User: The target is bacterial malonate decarboxylase acyl carrier protein: MEHLEFRFPGRPGLVWKAEGKLVGVVGSGNLEVLIEPADLKGDCLATISTSIVGFGETWRQVLTDFMERHTLSDIRISINDGGATPAVVSLRLDQAVADYLGAAR
My starting design is this 72-residue minibinder: NREELEKELEELKRIIDILADIANKLWIIVLKKIVKEKYPKLYEKADKAEKEVIEIIKKVMERYIEVVEELN

The predicted pose of the binder on its target:
Amino acid sequence: MEHLEFRFPGRPGLVWKAEGKLVGVVGSGNLEVLIEPADLKGDCLATISTSIVGFGETWRQVLTDFMERHTLSDIRISINDGGATPAVVSLRLDQAVADYLGAAR
Amino acid sequence: NREELEKELEELKRIIDILADIANKLWIIVLKKIVKEKYPKLYEKADKAEKEVIEIIKKVMERYIEVVEELN
């Protein structure tokens, strides 16, 4: 079990106040993503609990690319991973953002 | 129409969950050192299958996002 944490500067833009959104499930897709509002002074925080050790740089790259393609601030992303491929991780993150922003409208 | 979109969204969720599980299990096989070293034809087939499943998930996800946008 490995625990990782990454903090990203936010991008000023839409300030969303939505309830947290959960996508995926443990045991299906081997990945669960929770996105929720958080008071982070404009930043975004990603925390990962993963069963696979040694992929920290891969997580950083996936999350960096994700943050660059979205305009987000003041969110916490919590990830429970049981061995998802990087492609599935990226897709689940996009799914979570779509649900979160949809609910805020 | 909205009721139909909500039902479609639930089906797309189930489809994505199933395909993601399949892709992840194929990827776990590809990661095993013994498979690549001793079973290269199995490695190639599992790797190709995983990539094909990912492409299917991408298409389903595109529709998923469209439905979310139409519901909002």
């Amino acid at each position: 079990m490995e625990h990782l944490e990454f903090r990203f500067p936010g991008r000023p833009g839409l300030v969303w106040k939505a309830e947290g959104k959960l996508v995926g499930v443990v045991g299906s897709g081997n990945l669960e993503v929770l996105i929720e509002p958080a008071d982070l002074k404009g930043d975004c925080l990603a925390t990962i609990s993963t069963s696979i050790v040694g992929f920290g740089e891969t997580w950083r790259q996936v999350l960096t690319d994700f943050m660059e393609r979205h305009t987000l601030s003041d969110i916490r992303i919590s990830i429970n991973d049981g061995g998802a491929t990087p492609a599935v991780v990226s897709l689940r993150l996009d799914q979570a953002v779509a649900d979160y922003l949809g609910a805020a409208r | 129409n909205r009721e139909e979109l909500e039902k479609e969204l639930e089906e797309l969720k189930r489809i994505i969950d199933i395909l993601a599980d399949i892709a992840n299990k194929l990827w776990i096989i590809v990661l095993k050192k013994i498979v690549k070293e001793k079973y290269p034809k199995l490695y190639e087939k599992a790797d190709k299958a995983e990539k094909e499943v990912i492409e299917i998930i991408k298409k389903v996800m595109e529709r998923y996002i469209e439905v979310v946008e139409e519901l909002n």
Where does it sit?

Advisor: It lies along the target helix spanning P86 to G102 and the neighboring loops. From binder helix 1, D17 forms a salt bridge with target R92, A20 meets V88, N24 hydrogen-bonds to the G29 and T85 backbone, and W27 covers F55 and A84 through P86. Binder helix 3 runs along target A87, L91, Q95, A98 and D99. All structures and outcomes here are computed predictions, untested by experiment.

User: What happens with E50D and V68G?

Advisor: The pair underperforms the starting design in silico. Position 50 still grazes target T85, but glycine gives up valine's light contact with target A98 and D99, and may also loosen the helix.

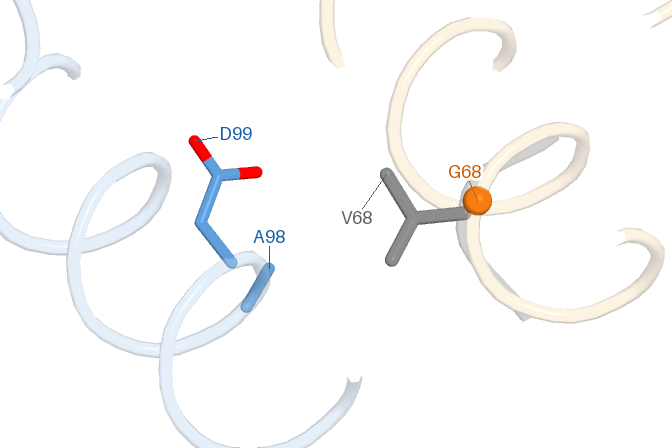
V68G near target A98 and D99, with the old side chain gray, the new one orange and target residues blue. Dashes in these pictures mark polar contacts in a single prediction; the text counts only contacts that most of the models share.

User: And I16R with D17E?

Advisor: The calculation strongly disfavors them, and the binder has no reliable placement. I16 originally sits near target R92, the partner of D17, so an added positive charge and a longer acid could both upset that salt bridge.

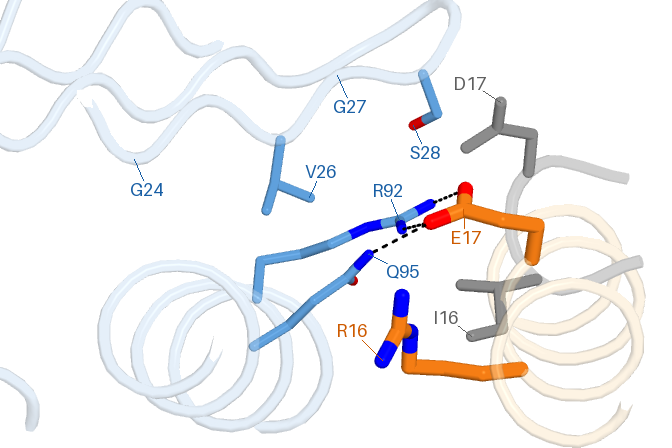
I16R and D17E near target S28, R92 and Q95.

User: How about D21S and N72L?

Advisor: A weaker binder is expected. Serine stays loosely against target S28 and G29, and leucine keeps the contact with target G102. Binder N24 loses its hydrogen bond to the target T85 backbone, a possible cause.

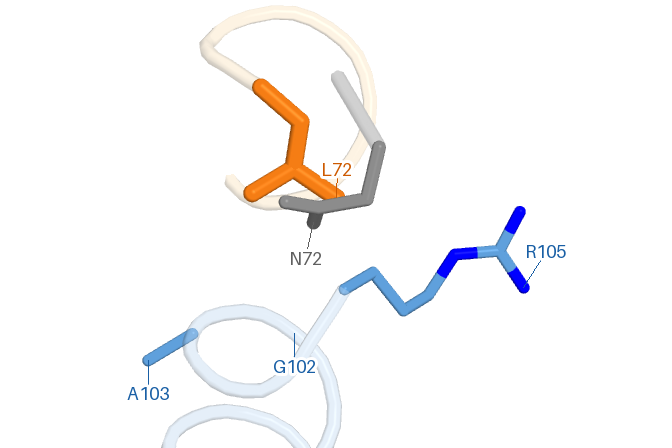
N72L beside target G102 and R105.

User: What do I28P and I57V do?

Advisor: They are disfavored by the calculation. Valine still meets target L91, and neither residue at 28 holds a contact. Proline probably distorts helix 1, since neighboring W27 lets go of target F55 and A84.

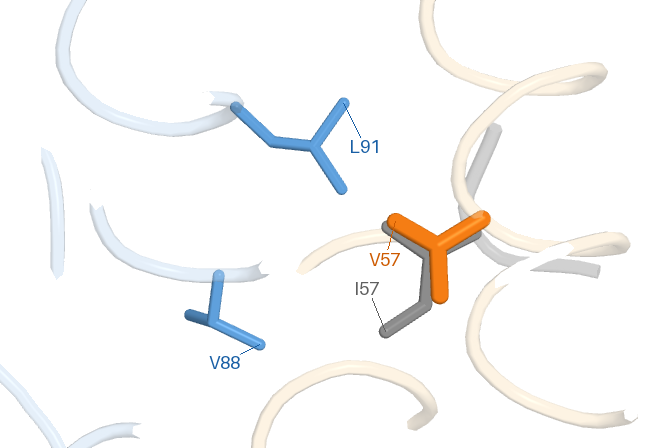
I57V beside target V88 and L91.

User: D17P with A20G?

Advisor: This underperforms badly in silico, leaving no dependable complex. It removes the acid paired with target R92 and the methyl against target V88, and both replacements tend to destabilize helices.

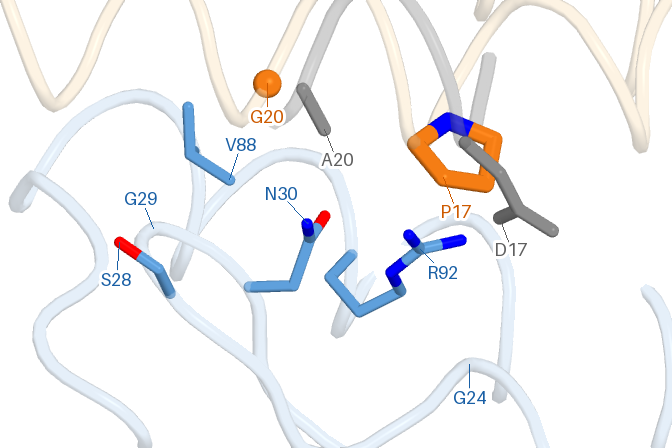
D17P and A20G near target V88 and R92.

User: What about N24L and E50S?

Advisor: The expectation is a much weaker binder, with uncertain docking. Leucine's side chain cannot reproduce asparagine's hydrogen bonds to the target backbone. That seems the likelier problem, as E50 only brushes target T85.

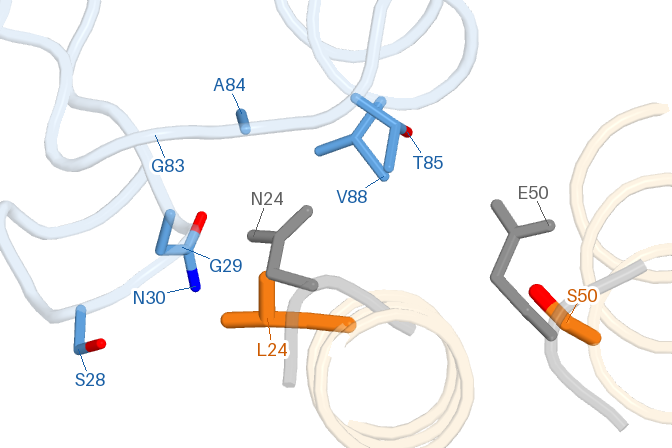
N24L and E50S near target G29, A84 and T85.

User: How do I16V and A20Y fare?

Advisor: They underperform in silico. Position 16 remains peripheral, while tyrosine reaches beyond target V88 to L91 and R92 and hydrogen-bonds to Q95. Binder W27 loses target F55, however, suggesting that the bulky ring shifts the helix.

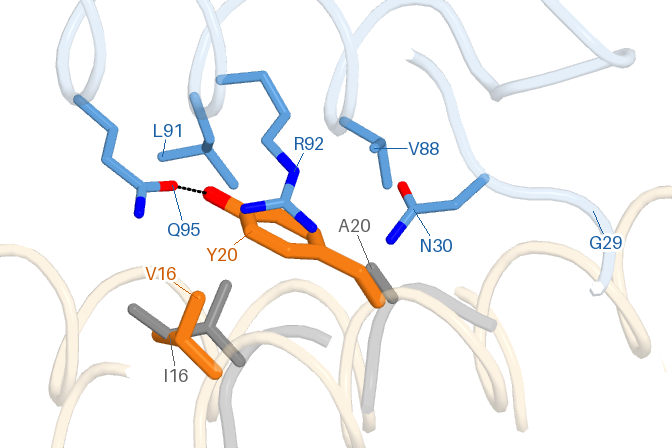
I16V and A20Y near target V88, L91, R92 and Q95.

User: And A20S with N24D?

Advisor: The calculation strongly favors this pair, and the design replaces the start as the incumbent. Serine keeps alanine's contact with target V88. Aspartate retains target A84 and the T85 backbone hydrogen bond, but gives up G29. A carboxylate may suit backbone amide groups in this loop, though the contacts alone don't explain the gain, and neither mutation can take sole credit.

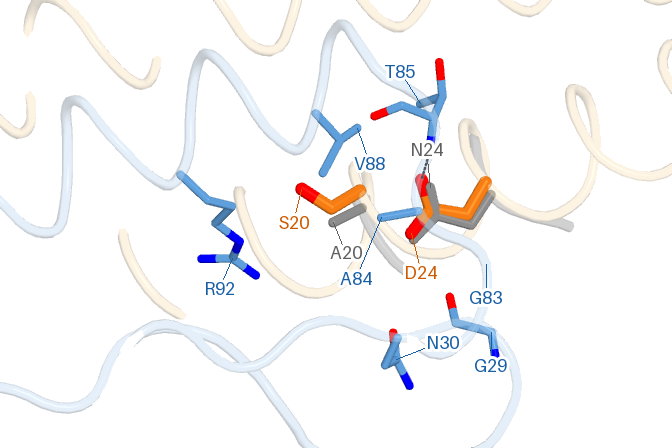
A20S and N24D near target A84, T85 and V88.

User: What comes of D17E and I54M?

Advisor: They fall far short of the incumbent in silico. Methionine extends from target A87 to V88 and L91, but glutamate loses the salt bridge with target R92. That pairing may depend on the acid's length as well as its charge.

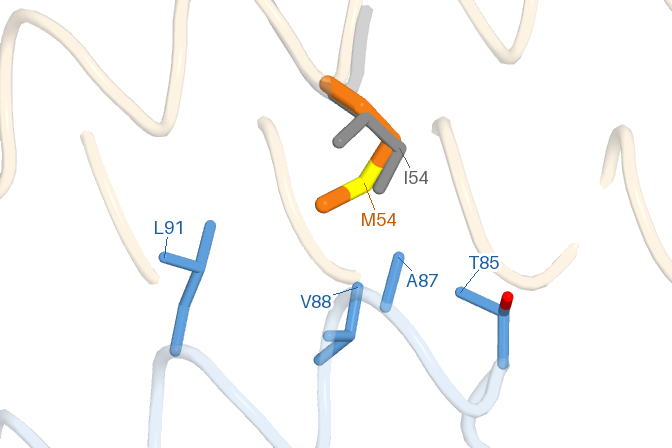
I54M beside target A87, V88 and L91.

User: D24I and Y64T?

Advisor: These are heavily disfavored, and the calculation settles on no convincing arrangement. Isoleucine lacks the oxygen that bonds to target T85, and threonine is probably too short to replace tyrosine against target Q95 and D99.

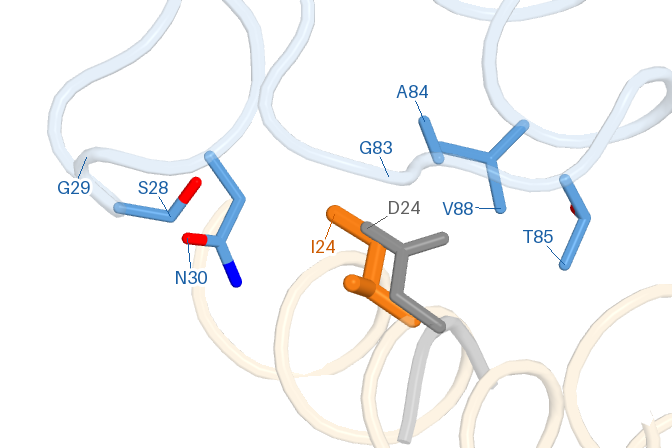
D24I near target G29, A84 and T85.

User: How does the trial of A23L and D24G go?

Advisor: Much weaker binding is predicted. Leucine rests more fully on target V88 than alanine does, but glycine loses target A84 and the T85 hydrogen bond. Binder E50 also loses a hydrogen bond to T85, and W27 leaves target F55, so the whole loop contact appears to loosen.

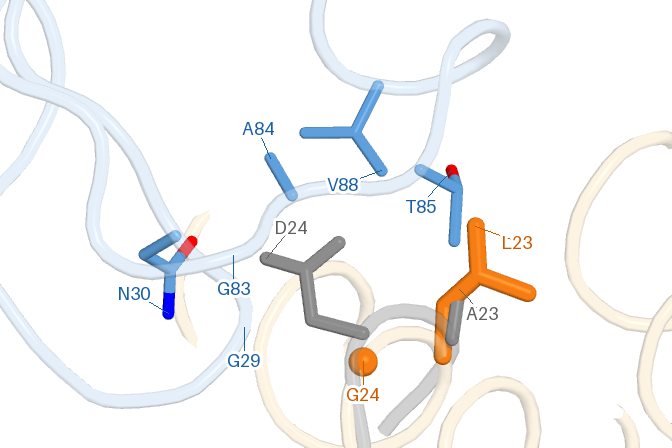
A23L and D24G near target A84, T85 and V88.

User: What about D24Y with V68I?

Advisor: It underperforms by a wide margin in silico, with no trustworthy pose. Isoleucine is a modest change beside target A98, so the likelier trouble is fitting an aromatic ring where aspartate meets the target loop.

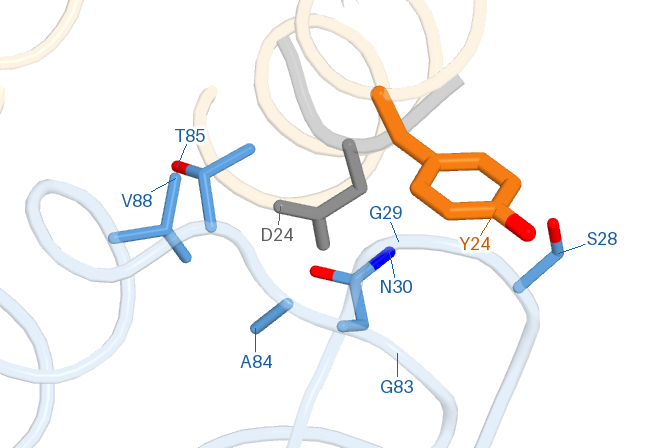
D24Y near target G83, A84 and T85.

User: And D24S with N72Q?

Advisor: The calculation disfavors them. Glutamine sits closer against target G102, while serine contacts target G29 in place of A84 and T85. Although small and polar, serine may lack the reach or charge for aspartate's hydrogen bond.

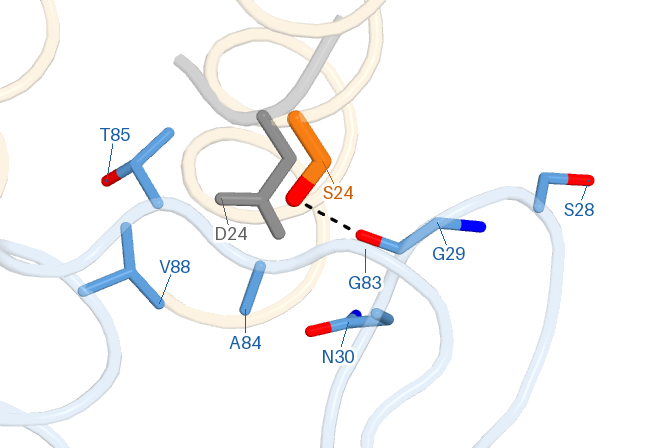
D24S near target G29, A84 and T85.

User: What do I28L and I34E do?

Advisor: They outperform the incumbent in silico, and both carry forward. Isoleucine at 28 only skims target G83, whereas leucine also brushes N30 and I52. Position 34, in helix 2, has no lasting target contact either way. Leucine may fit this edge better, or glutamate may benefit the binder itself, but the trial cannot separate them.

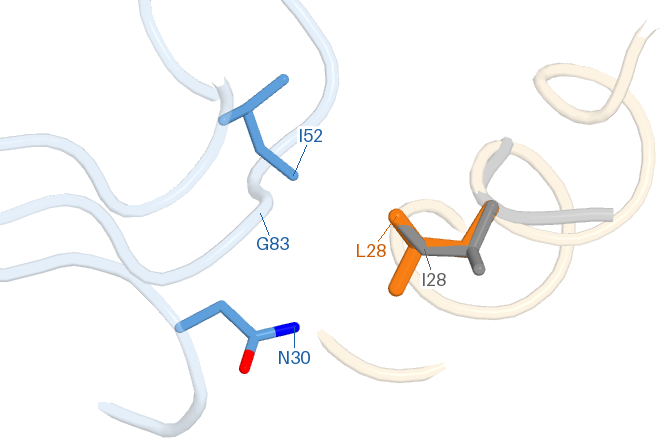
I28L beside target N30, I52 and G83.

User: I54N with N72E?

Advisor: This is expected to be a far weaker binder, despite a new salt bridge from glutamate to target R105. Asparagine still meets target A87, but a polar amide probably suits that nonpolar patch poorly. Binder E50 also loses its hydrogen bond to target T85.

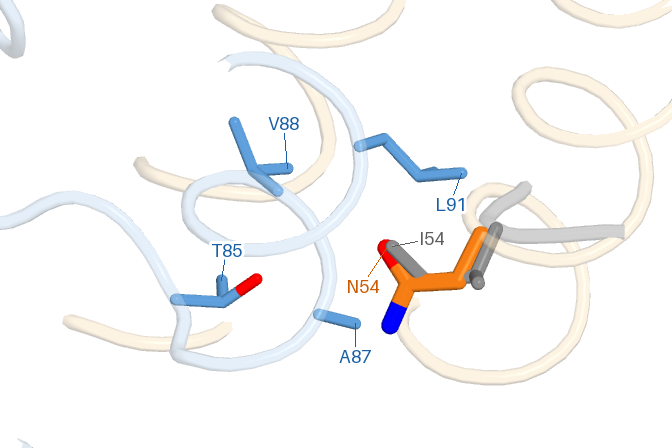
I54N near target T85, A87 and L91.

User: How about D21R and I54M?

Advisor: They are strongly disfavored by the calculation. Arginine bonds to the target S28 backbone, where aspartate has no stable contact, and methionine again spreads to target V88 and L91. The bond from binder E50 to target T85 disappears. Both trials containing I54M fare poorly, hinting at crowding, though neither isolates it.

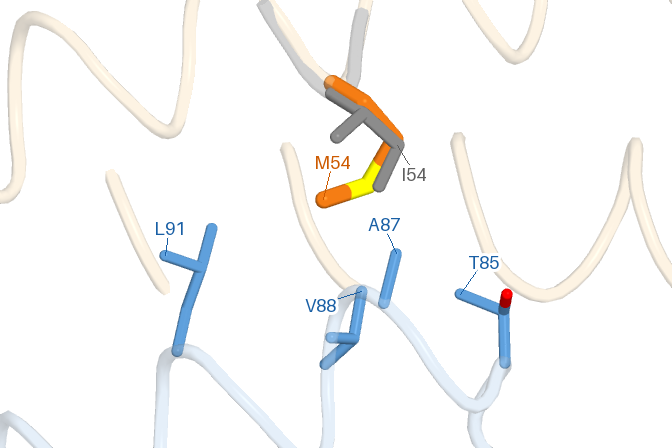
I54M near target T85, A87, V88 and L91.

User: What happens with E50K and I65V?

Advisor: Predicted binding weakens. Lysine drops glutamate's hydrogen bond to target T85, and the shorter valine scarcely reaches target A98. Either loss could account for it.

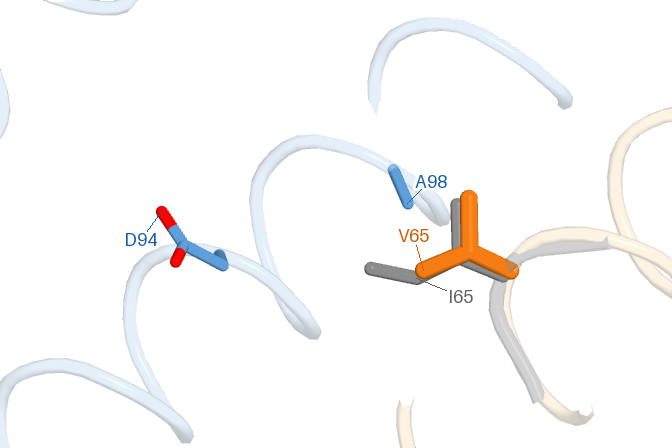
I65V beside target D94 and A98.

User: And I16Q with L28Q?

Advisor: The pair greatly underperforms in silico. Q28 trades leucine's light contacts for a hydrogen bond to the target G83 backbone, Q16 stays marginal near target R92, and binder I65 loses target A98. The new bond may not repay the loss of two hydrophobic side chains.

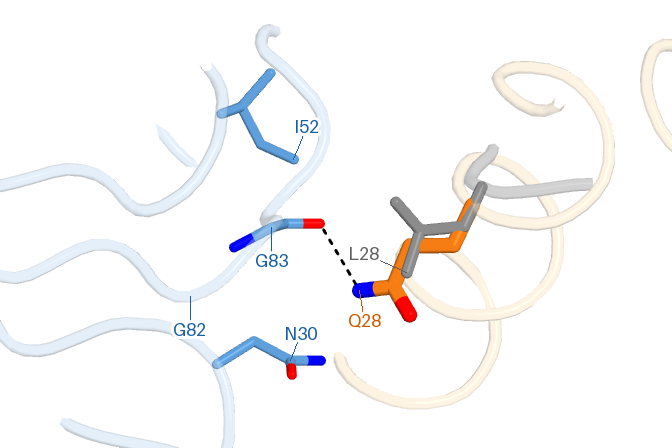
L28Q near target N30, I52 and G83.

User: What about S20Y and D24Y?

Advisor: The calculation disfavors them sharply and cannot place the binder with confidence. Two large rings probably overfill the space where small residues meet target V88, A84 and T85.

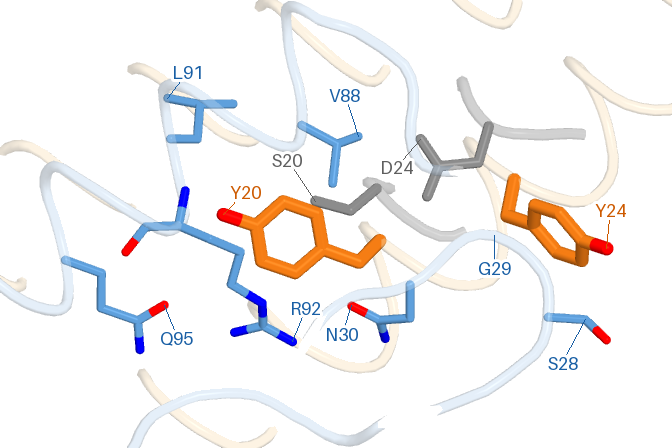
S20Y and D24Y near target G29, V88 and R92.

User: Which design is best overall?

Advisor: The incumbent carrying A20S, N24D, I28L and I34E, which is expected to be a much stronger binder than the start: NREELEKELEELKRIIDILSDIADKLWLIVLKKEVKEKYPKLYEKADKAEKEVIEIIKKVMERYIEVVEELN

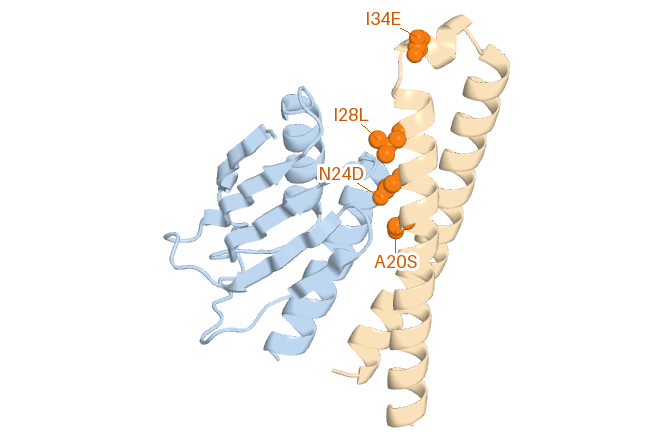
The final complex, with the target pale blue, the binder pale orange and the changed side chains as orange spheres.

User: So what does this target want from a binder?

Advisor: On binder helix 1, the predictions favor two short acids: D17 for target R92, and D24 for the target T85 backbone. They also favor a small residue at 20 against target V88, with W27 and L31 covering target F55 and leucine nearby at 28.

On helix 3, the favored design keeps E50 bonded to target T85. Hydrophobic I54, I57, M61, I65 and V68, together with K58, line target A87, L91, Q95 and A98, while binder Y64 hydrogen-bonds to target D99.

The predictions discourage bulk at 20, hydrophobic residues or glycine at 24, proline in helix 1, glutamate at 17, and methionine or asparagine at 54. Extra contacts often fail to help when existing ones are lost. Because the mutations come in pairs, each of these single-position preferences remains an inference.